# Substitutions in a minibinder against an acidic site on a Corynebacterium protein

This site posed a problem of mixed chemistry: aspartate and glutamate side chains, which are costly to strip of water, lay among leucine, isoleucine and aromatic residues, and a binder had to accommodate both. The target was a putative tRNA adenosine deaminase-associated protein from Corynebacterium, possibly a single domain of it, and the binder was a helical miniprotein of 66 residues. All structures and binding outcomes described here were computed, and none came from an experiment.

Target sequence: MSASSFAVCLVRADNRWLASRFDLAAPEKFVQAAAAHVAGLRSEGPALALAAIEDDFFVIIRPQPGGAKLYISDALAATYDDYAQAVLDAMDAEVPEVDNIDDADPWPDGDDDILSDLGLSDQVLDVIAGDADAWASEQIDQILEELGVDASLDAIR

Starting binder: SEEYEYLKSILRDYIRYLKKNDPVRLYYVAEAFKASGLTDTPLHRFAAFTLKKYVRKSGADRILGQ

In silico complex, binder last:
Amino acid sequence: MSASSFAVCLVRADNRWLASRFDLAAPEKFVQAAAAHVAGLRSEGPALALAAIEDDFFVIIRPQPGGAKLYISDALAATYDDYAQAVLDAMDAEVPEVDNIDDADPWPDGDDDILSDLGLSDQVLDVIAGDADAWASEQIDQILEELGVDASLDAIR
Amino acid sequence: SEEYEYLKSILRDYIRYLKKNDPVRLYYVAEAFKASGLTDTPLHRFAAFTLKKYVRKSGADRILGQ
Repeated sequence: MSASSFAVCLVRADNRWLASRFDLAAPEKFVQAAAAHVAGLRSEGPALALAAIEDDFFVIIRPQPGGAKLYISDALAATYDDYAQAVLDAMDAEVPEVDNIDDADPWPDGDDDILSDLGLSDQVLDVIAGDADAWASEQIDQILEELGVDASLDAIR
Repeated sequence: SEEYEYLKSILRDYIRYLKKNDPVRLYYVAEAFKASGLTDTPLHRFAAFTLKKYVRKSGADRILGQ
């Protein structure tokens, strides 16, 4: 797994966020494994995973009874990336098609409200995901800042 | 497949190298690939999207684009 692909887990406890890194599974098990990792912490407060794939796009996985809420910053990645395809499959979403790749913008998909109860509105999340100038790691750092996580990605172990 | 993932990694590493060390060449490689019109396979689409993203992040398209 390249250094540009990683996963972090966030758990809300004692009125603050606890953050840790965990291993990315293979693409076909990625969503299930991340959801199981977060659920296995048995947190009483909110808990979720944030993943970056090749610094290209990010994914949010938030377990809940009966499954998980999912968000991907760019569904167009499913036209070439197995992680993105696995996320769209798990959402039962169709892979978007574009005629002109050169003019295509990022294509966020999934549960737009996935972080809204935690203070990050669907509108702000859409702005973060739609920033074509940002690397996925920078977008995750923006999410951490909006959620009030005290550490940046570089400080998370 | 194993071969596909290997080819993607080589291509990504080359593109990252160009962004860091030779953004002028990155720009012209991206323009040549765009002119080729190759988008039929996942590897072609990976190359197209990756080159576009890296050129944009390098700023070379603003400097060299006309």

Each mutant was made from the best design so far and compared with it. Substitutions were carried forward only where stated.

## 1. p.Arg56Glu

The substitution p.Arg56Glu was predicted to be harmful. In binder helix 3, Arg56 had rested against target Ala132 and formed a salt bridge with target Asp133. The mutant could not be placed reliably, but reversing the charge presumably turned attraction to this acidic loop into repulsion.

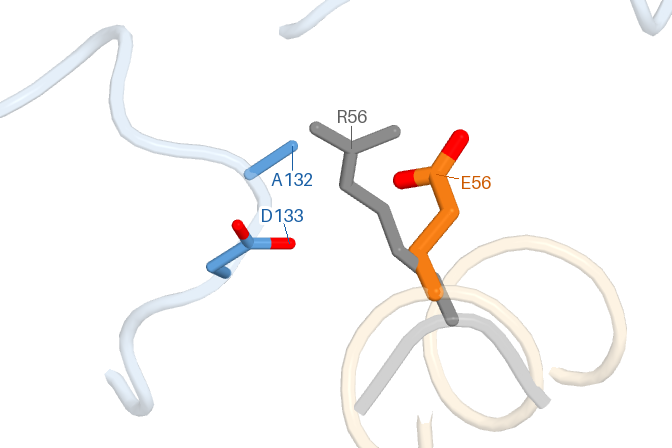
The p.Arg56Glu substitution near target Ala132 and Asp133, with the old side chain in gray, the new one in orange and target residues in blue. Each close-up shows one of several predicted models, with close polar atoms joined by dashes; the text follows the consensus of the predictions, so the two can differ.

## 2. p.Arg56His

At the same position, p.Arg56His was also predicted to be harmful, and the binding geometry was again uncertain. Histidine is shorter than arginine and mostly uncharged at neutral pH, so it probably could not replace the salt bridge to target Asp133. Merely avoiding a negative charge appeared insufficient.

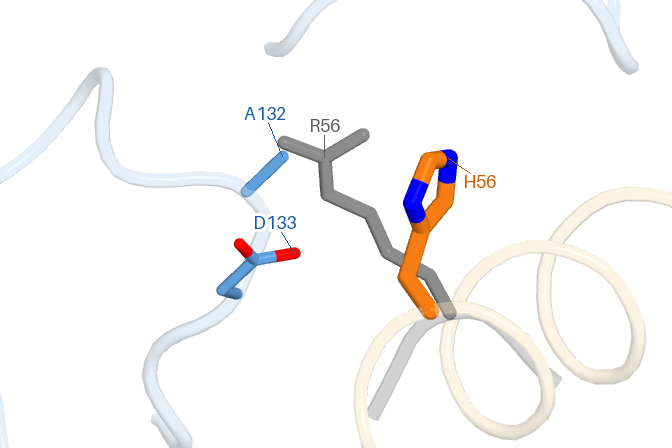
Close-up of p.Arg56His with target Ala132 and Asp133.

## 3. p.Arg45Leu

The prediction for p.Arg45Leu was that it would be very harmful. Arg45, in binder helix 3, had hydrogen-bonded to the backbone of target Thr79 and lain against target Ile101. A leucine side chain cannot donate that bond, which may have mattered in this background, although no dependable model of the complex emerged to show it.

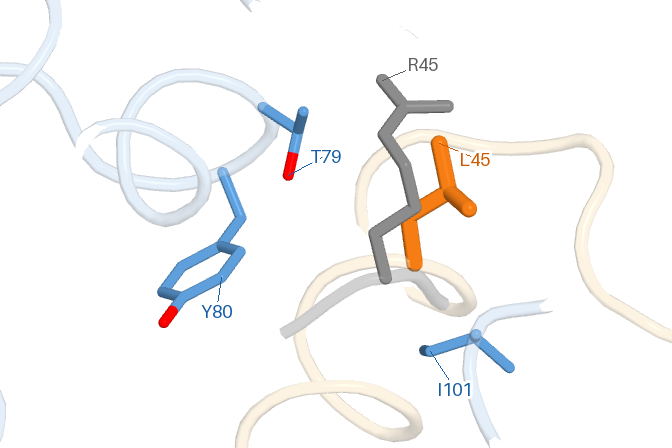
Close-up of p.Arg45Leu with target Thr79, Tyr80 and Ile101.

## 4. p.Tyr4Trp

The p.Tyr4Trp mutant carried a change predicted to be strongly harmful. Tyr4, near the start of binder helix 1, had made a hydrogen bond to the backbone of target Tyr80. Tryptophan lacks the hydroxyl and has a bulkier ring system, and with the mutant's position unresolved, these possible causes could not be separated.

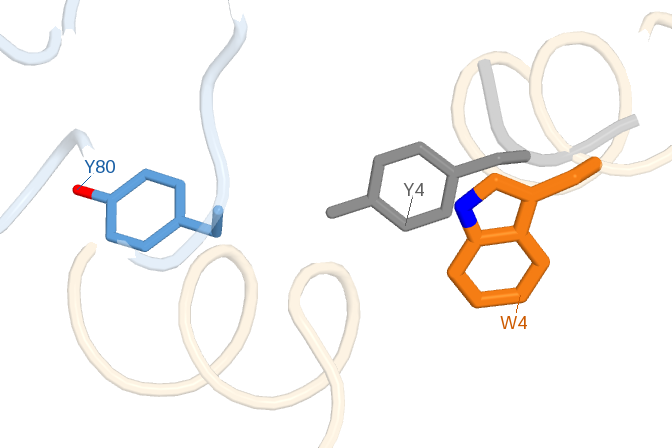
Close-up of p.Tyr4Trp with target Tyr80.

## 5. p.Tyr4Lys/p.Arg16Asn/p.Arg56Phe

Together, p.Tyr4Lys/p.Arg16Asn/p.Arg56Phe were predicted to be very harmful. They replaced binder residues that had bonded to target Tyr80, grazed target Ser4 and paired with target Asp133, respectively. No convincing bound arrangement was found, and the loss could not be assigned to any one substitution.

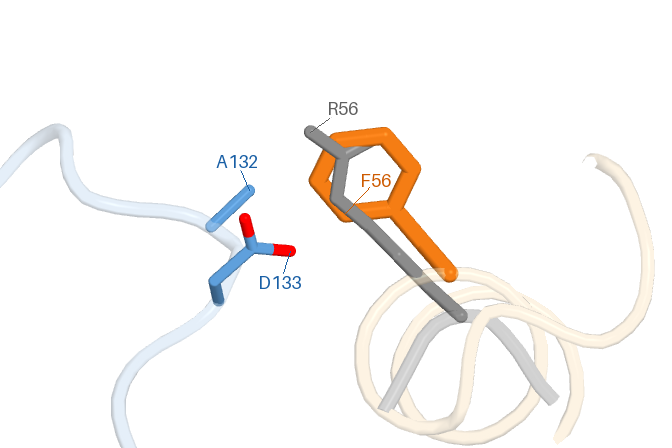
The p.Arg56Phe substitution of this mutant, with target Ala132 and Asp133.

## 6. p.Leu7Glu/p.Lys20Glu/p.Arg45Leu

The combination p.Leu7Glu/p.Lys20Glu/p.Arg45Leu was predicted to be helpful, and this mutant became the best design so far. Positions 7 and 20, in binder helix 1, made no lasting contact with the target before or after. Leu45 gave up the arginine's hydrogen bond and only brushed target Thr79, Tyr80 and Ile101.

These contacts did not explain the gain. Because p.Arg45Leu alone had been predicted to be very harmful, one or both glutamates apparently changed its context, perhaps through the binder's own fold or charge distribution.

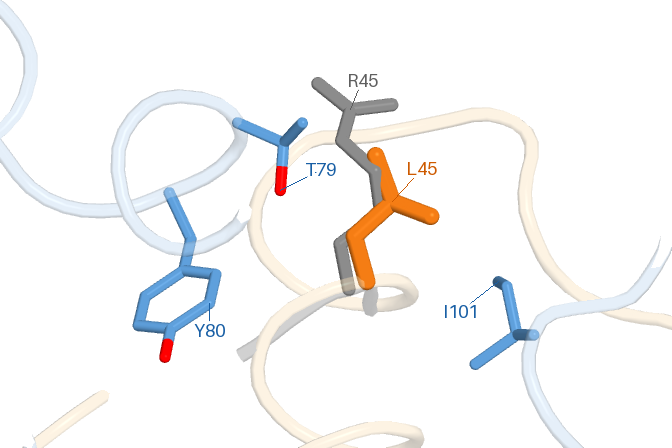
The p.Arg45Leu substitution of this mutant, with target Thr79, Tyr80 and Ile101.

## 7. p.Arg56Phe

Introduced alone into the updated design, p.Arg56Phe was predicted to be severely harmful and left the binder without a well-defined placement. Phenylalanine offers a surface that might cover target Ala132, but no charge for target Asp133. As with glutamate and histidine, the result suggested that this loop preferred a long, positive side chain.

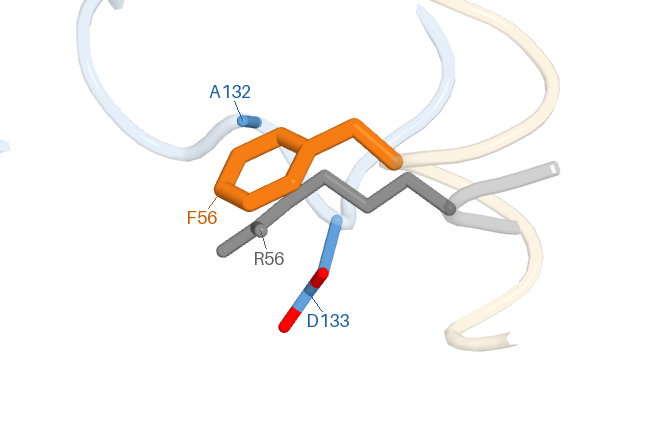
Close-up of p.Arg56Phe with target Ala132 and Asp133.

## 8. p.Pro42Arg

With p.Pro42Arg, the predicted effect was helpful, and the substitution was carried forward. Pro42, early in binder helix 3, had made only glancing contact with target Thr79 and Tyr80. Arginine lay against Tyr80 and formed a salt bridge with target Asp82. Its long chain and charged tip plausibly suited an aromatic ring next to an acid, outweighing the loss of a hydrogen bond from binder Lys8 to the Tyr80 backbone.

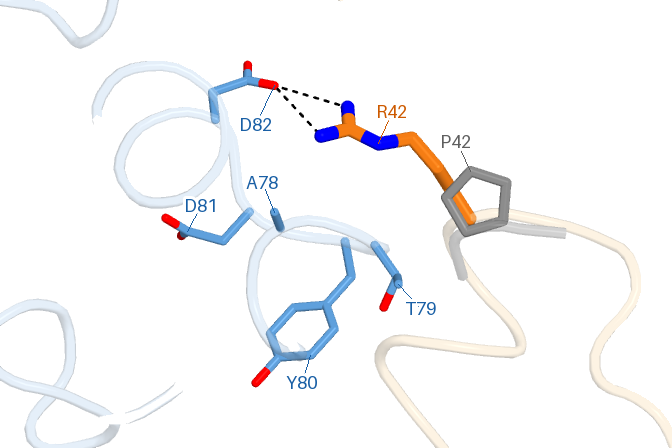
Close-up of p.Pro42Arg with target Ala78 to Asp82, including Tyr80.

## 9. p.Lys52Arg

The substitution p.Lys52Arg preserved the charge but was predicted to be very harmful. Lys52, in binder helix 3, had lain against target Ile101 and Asp102 and hydrogen-bonded to the backbone of target Ala104. Arginine kept that bond, added one to the Asp102 backbone, spread along target Asp102 to Ala104 and paired with target Asp105, but left Ile101.

Binder Arg56 also switched from target Asp133 to Asp105, while binder Arg62 picked up Asp133. The new polar contacts may not have compensated for the lost nonpolar contact and the displacement of Arg56.

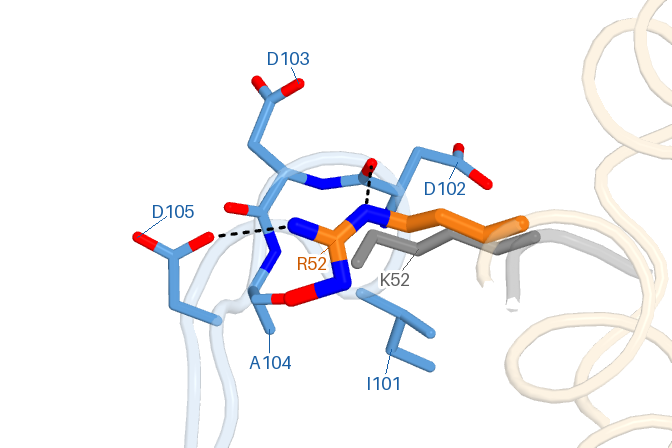
Close-up of p.Lys52Arg with target Ile101 to Asp105.

## 10. p.Tyr4Trp

Repeated in the current background, p.Tyr4Trp was again predicted to be strongly harmful. Binder Tyr4 had still been bonded to the backbone of target Tyr80, and the mutant gave no trustworthy complex. The intervening substitutions had evidently not made tryptophan acceptable.

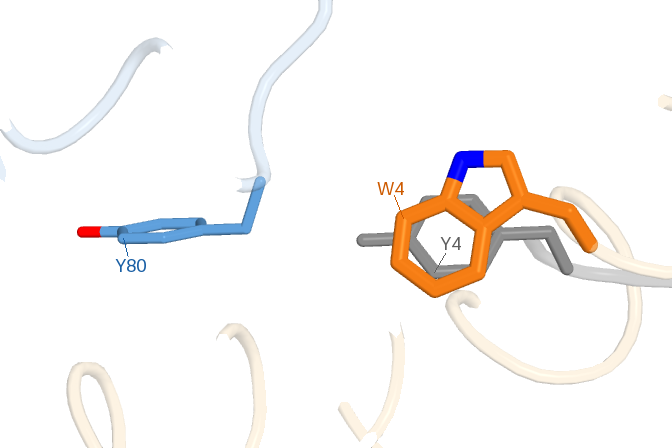
The p.Tyr4Trp substitution beside target Tyr80.

## 11. p.Arg42Val

A very harmful effect was predicted for p.Arg42Val, and the binder's orientation became uncertain. Valine is too short to be likely to cover target Tyr80 as arginine had, cannot pair with target Asp82, and is a poor helix former. This suggested that the earlier gain had come from arginine itself, beyond the removal of proline.

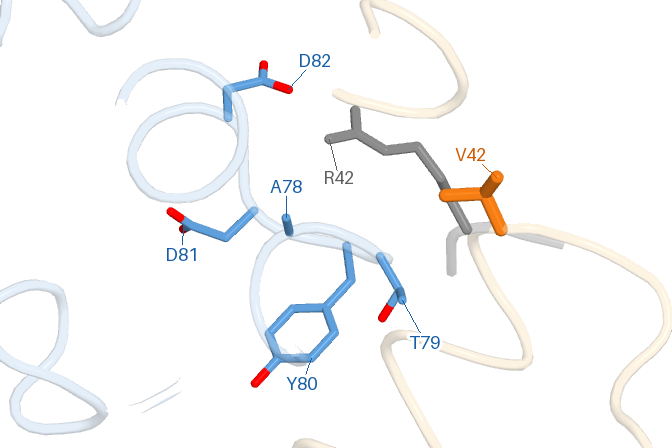
Close-up of p.Arg42Val with target Ala78 to Asp82, including Tyr80.

## 12. p.Phe46Val

The substitution p.Phe46Val was likewise predicted to be highly harmful. Phe46, one turn along binder helix 3 from Arg42, had been set against target Tyr80. No reliable model showed where valine lay, but the smaller, branched side chain probably left that ring poorly covered and may have weakened the helix.

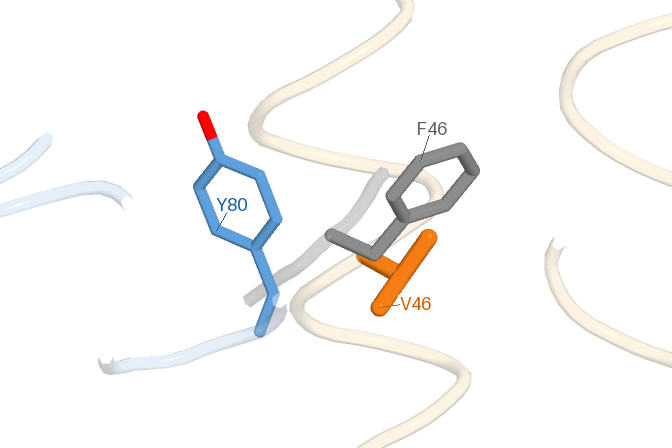
Close-up of p.Phe46Val with target Tyr80.

## 13. p.Lys34Arg

In binder helix 2, p.Lys34Arg was predicted to be harmless but brought no clear gain and was not kept. Both side chains lay against target Asp102 and formed a salt bridge with it, and arginine also reached target Ile101.

Elsewhere, binder Leu38 met target Asn100 and Ile101 and binder Lys8 regained its hydrogen bond, while binder Phe49 lost contact with target Leu76 and binder Lys52 with Asp102. These shifts may have offset one another.

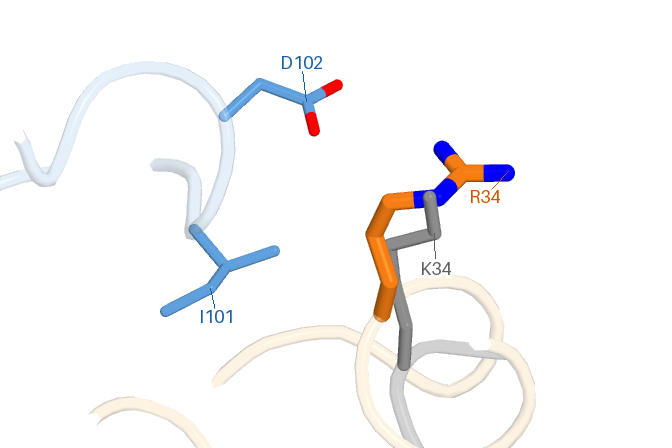
Close-up of p.Lys34Arg with target Ile101 and Asp102.

## 14. p.Lys19Tyr

The substitution p.Lys19Tyr was predicted to be helpful, and the mutant became the best design so far. Position 19, in binder helix 1, contacted target Trp135 both before and after. A broad aromatic ring plausibly fitted the indole better than a flexible lysine did. Binder Lys8 also bonded to the backbone of target Tyr80, and binder Arg62 paired with target Asp133, so part of the benefit may have been indirect.

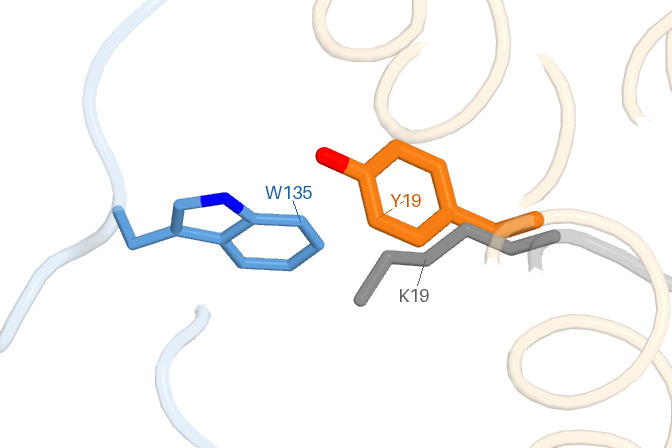
Close-up of p.Lys19Tyr with target Trp135.

## 15. p.Arg12Phe/p.Phe49Met/p.Tyr54Met

As a set, p.Arg12Phe/p.Phe49Met/p.Tyr54Met were predicted to be very harmful. In binder helix 1, Phe12 touched target Ser4 and Glu54 but lacked the arginine's salt bridge to Glu54. In helix 3, Met49 retained target Tyr80 and Ile101 but lost Leu76, while Met54 stayed on target Trp135.

The polar contacts of binder Lys8 and Arg62 disappeared, and binder Glu5 approached the like-charged target Glu54. New contacts from binder Ser1 to target Asp82 and binder Tyr4 to target Tyr80 apparently did not compensate. No single substitution could be blamed.

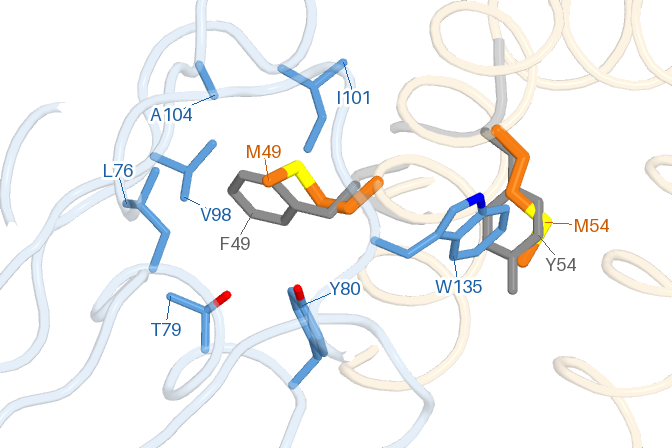
The p.Phe49Met and p.Tyr54Met substitutions with target residues including Leu76, Tyr80, Ile101 and Trp135.

## 16. p.Arg12Asp

For p.Arg12Asp, the predicted outcome was harmful. Binder Arg12 had lain against target Glu54 and formed a salt bridge with it, whereas aspartate placed a negative charge nearby. Binder Lys57 also lost contact with target Asp133. Exchanging attraction for repulsion was the likely cause, consistent with the poor showing of the mutant containing Phe12.

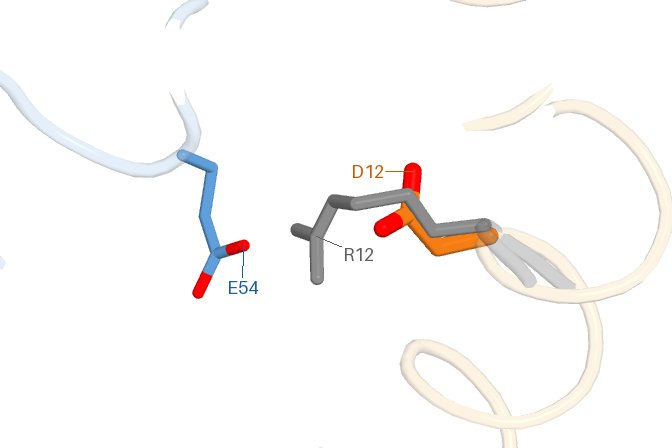
Close-up of p.Arg12Asp with target Glu54.

## 17. p.Lys34Arg

In the design containing Tyr19, p.Lys34Arg was once more predicted to be harmless, and lysine was retained. Here binder Lys34 had touched target Asp102 without a salt bridge, and arginine added one. The absence of a clear gain suggested that this pair, perhaps because it remained exposed to water, contributed little.

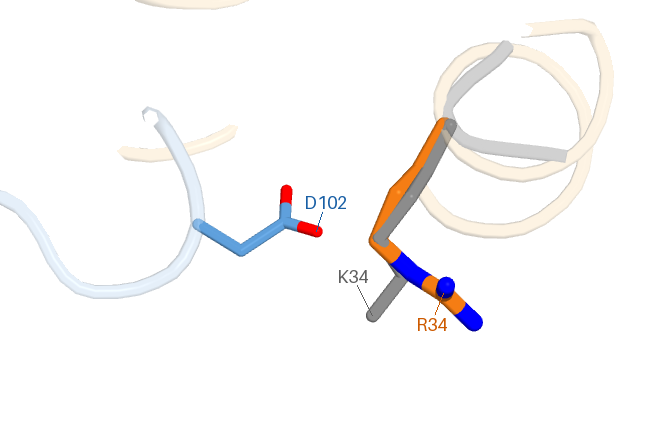
The p.Lys34Arg substitution beside target Asp102.

## 18. p.Tyr4Phe

The substitution p.Tyr4Phe was predicted to be harmless, with no advantage, and was not adopted. Binder Phe4 lost the hydrogen bond to the backbone of target Tyr80 and only skimmed that residue. The bond therefore seemed dispensable in this background, making tryptophan's size or shape the likelier reason for its predicted harm.

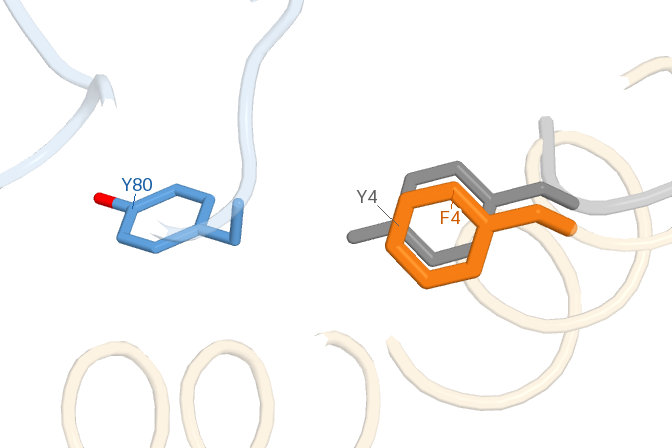
Close-up of p.Tyr4Phe with target Tyr80.

## The best design and the preferences of the site

The best design overall was mutant 14, which carried p.Leu7Glu/p.Lys19Tyr/p.Lys20Glu/p.Pro42Arg/p.Arg45Leu. It was predicted to be far better than the starting binder, and its interface was modelled with confidence.

Final binder: SEEYEYEKSILRDYIRYLYENDPVRLYYVAEAFKASGLTDTRLHLFAAFTLKKYVRKSGADRILGQ

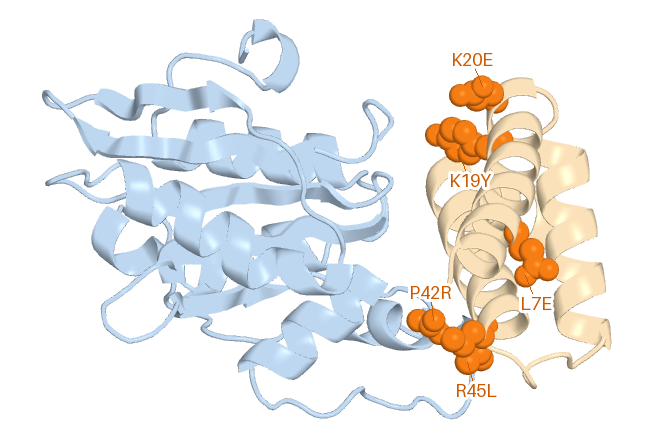
The whole final complex, with the target in pale blue, the binder in pale orange and side chains that differ from the start as orange spheres.

The predictions favored aromatic side chains over the target's nonpolar patches. Binder Phe46 covered target Tyr80, binder Phe49 spanned target Leu76, Tyr80 and Ile101, and binder Tyr19 and Tyr54 met target Trp135. Of these, only positions 19 and 46 were varied singly. Binder position 4 accepted tyrosine or phenylalanine.

Around these patches, the predictions favored long, positive side chains: binder Arg12 at target Glu54, Arg42 at Tyr80 and Asp82, Lys52 at Ile101 to Ala104, and Arg56 at the Ala132 loop, although Arg62 held the salt bridge to Asp133 in the final model. Binder Lys53, paired with target Asp56 and Asp74, and binder Lys57, bonded to the backbone of target Ala132 and Ala134, were never varied. Either lysine or arginine served at binder position 34.

The predictions argued against acids at binder positions 12 and 56, histidine or phenylalanine at 56, valine at 42 or 46, tryptophan at 4, and arginine at 52, despite its added polar contacts. Leu45 was favored only in the company of Glu7 and Glu20.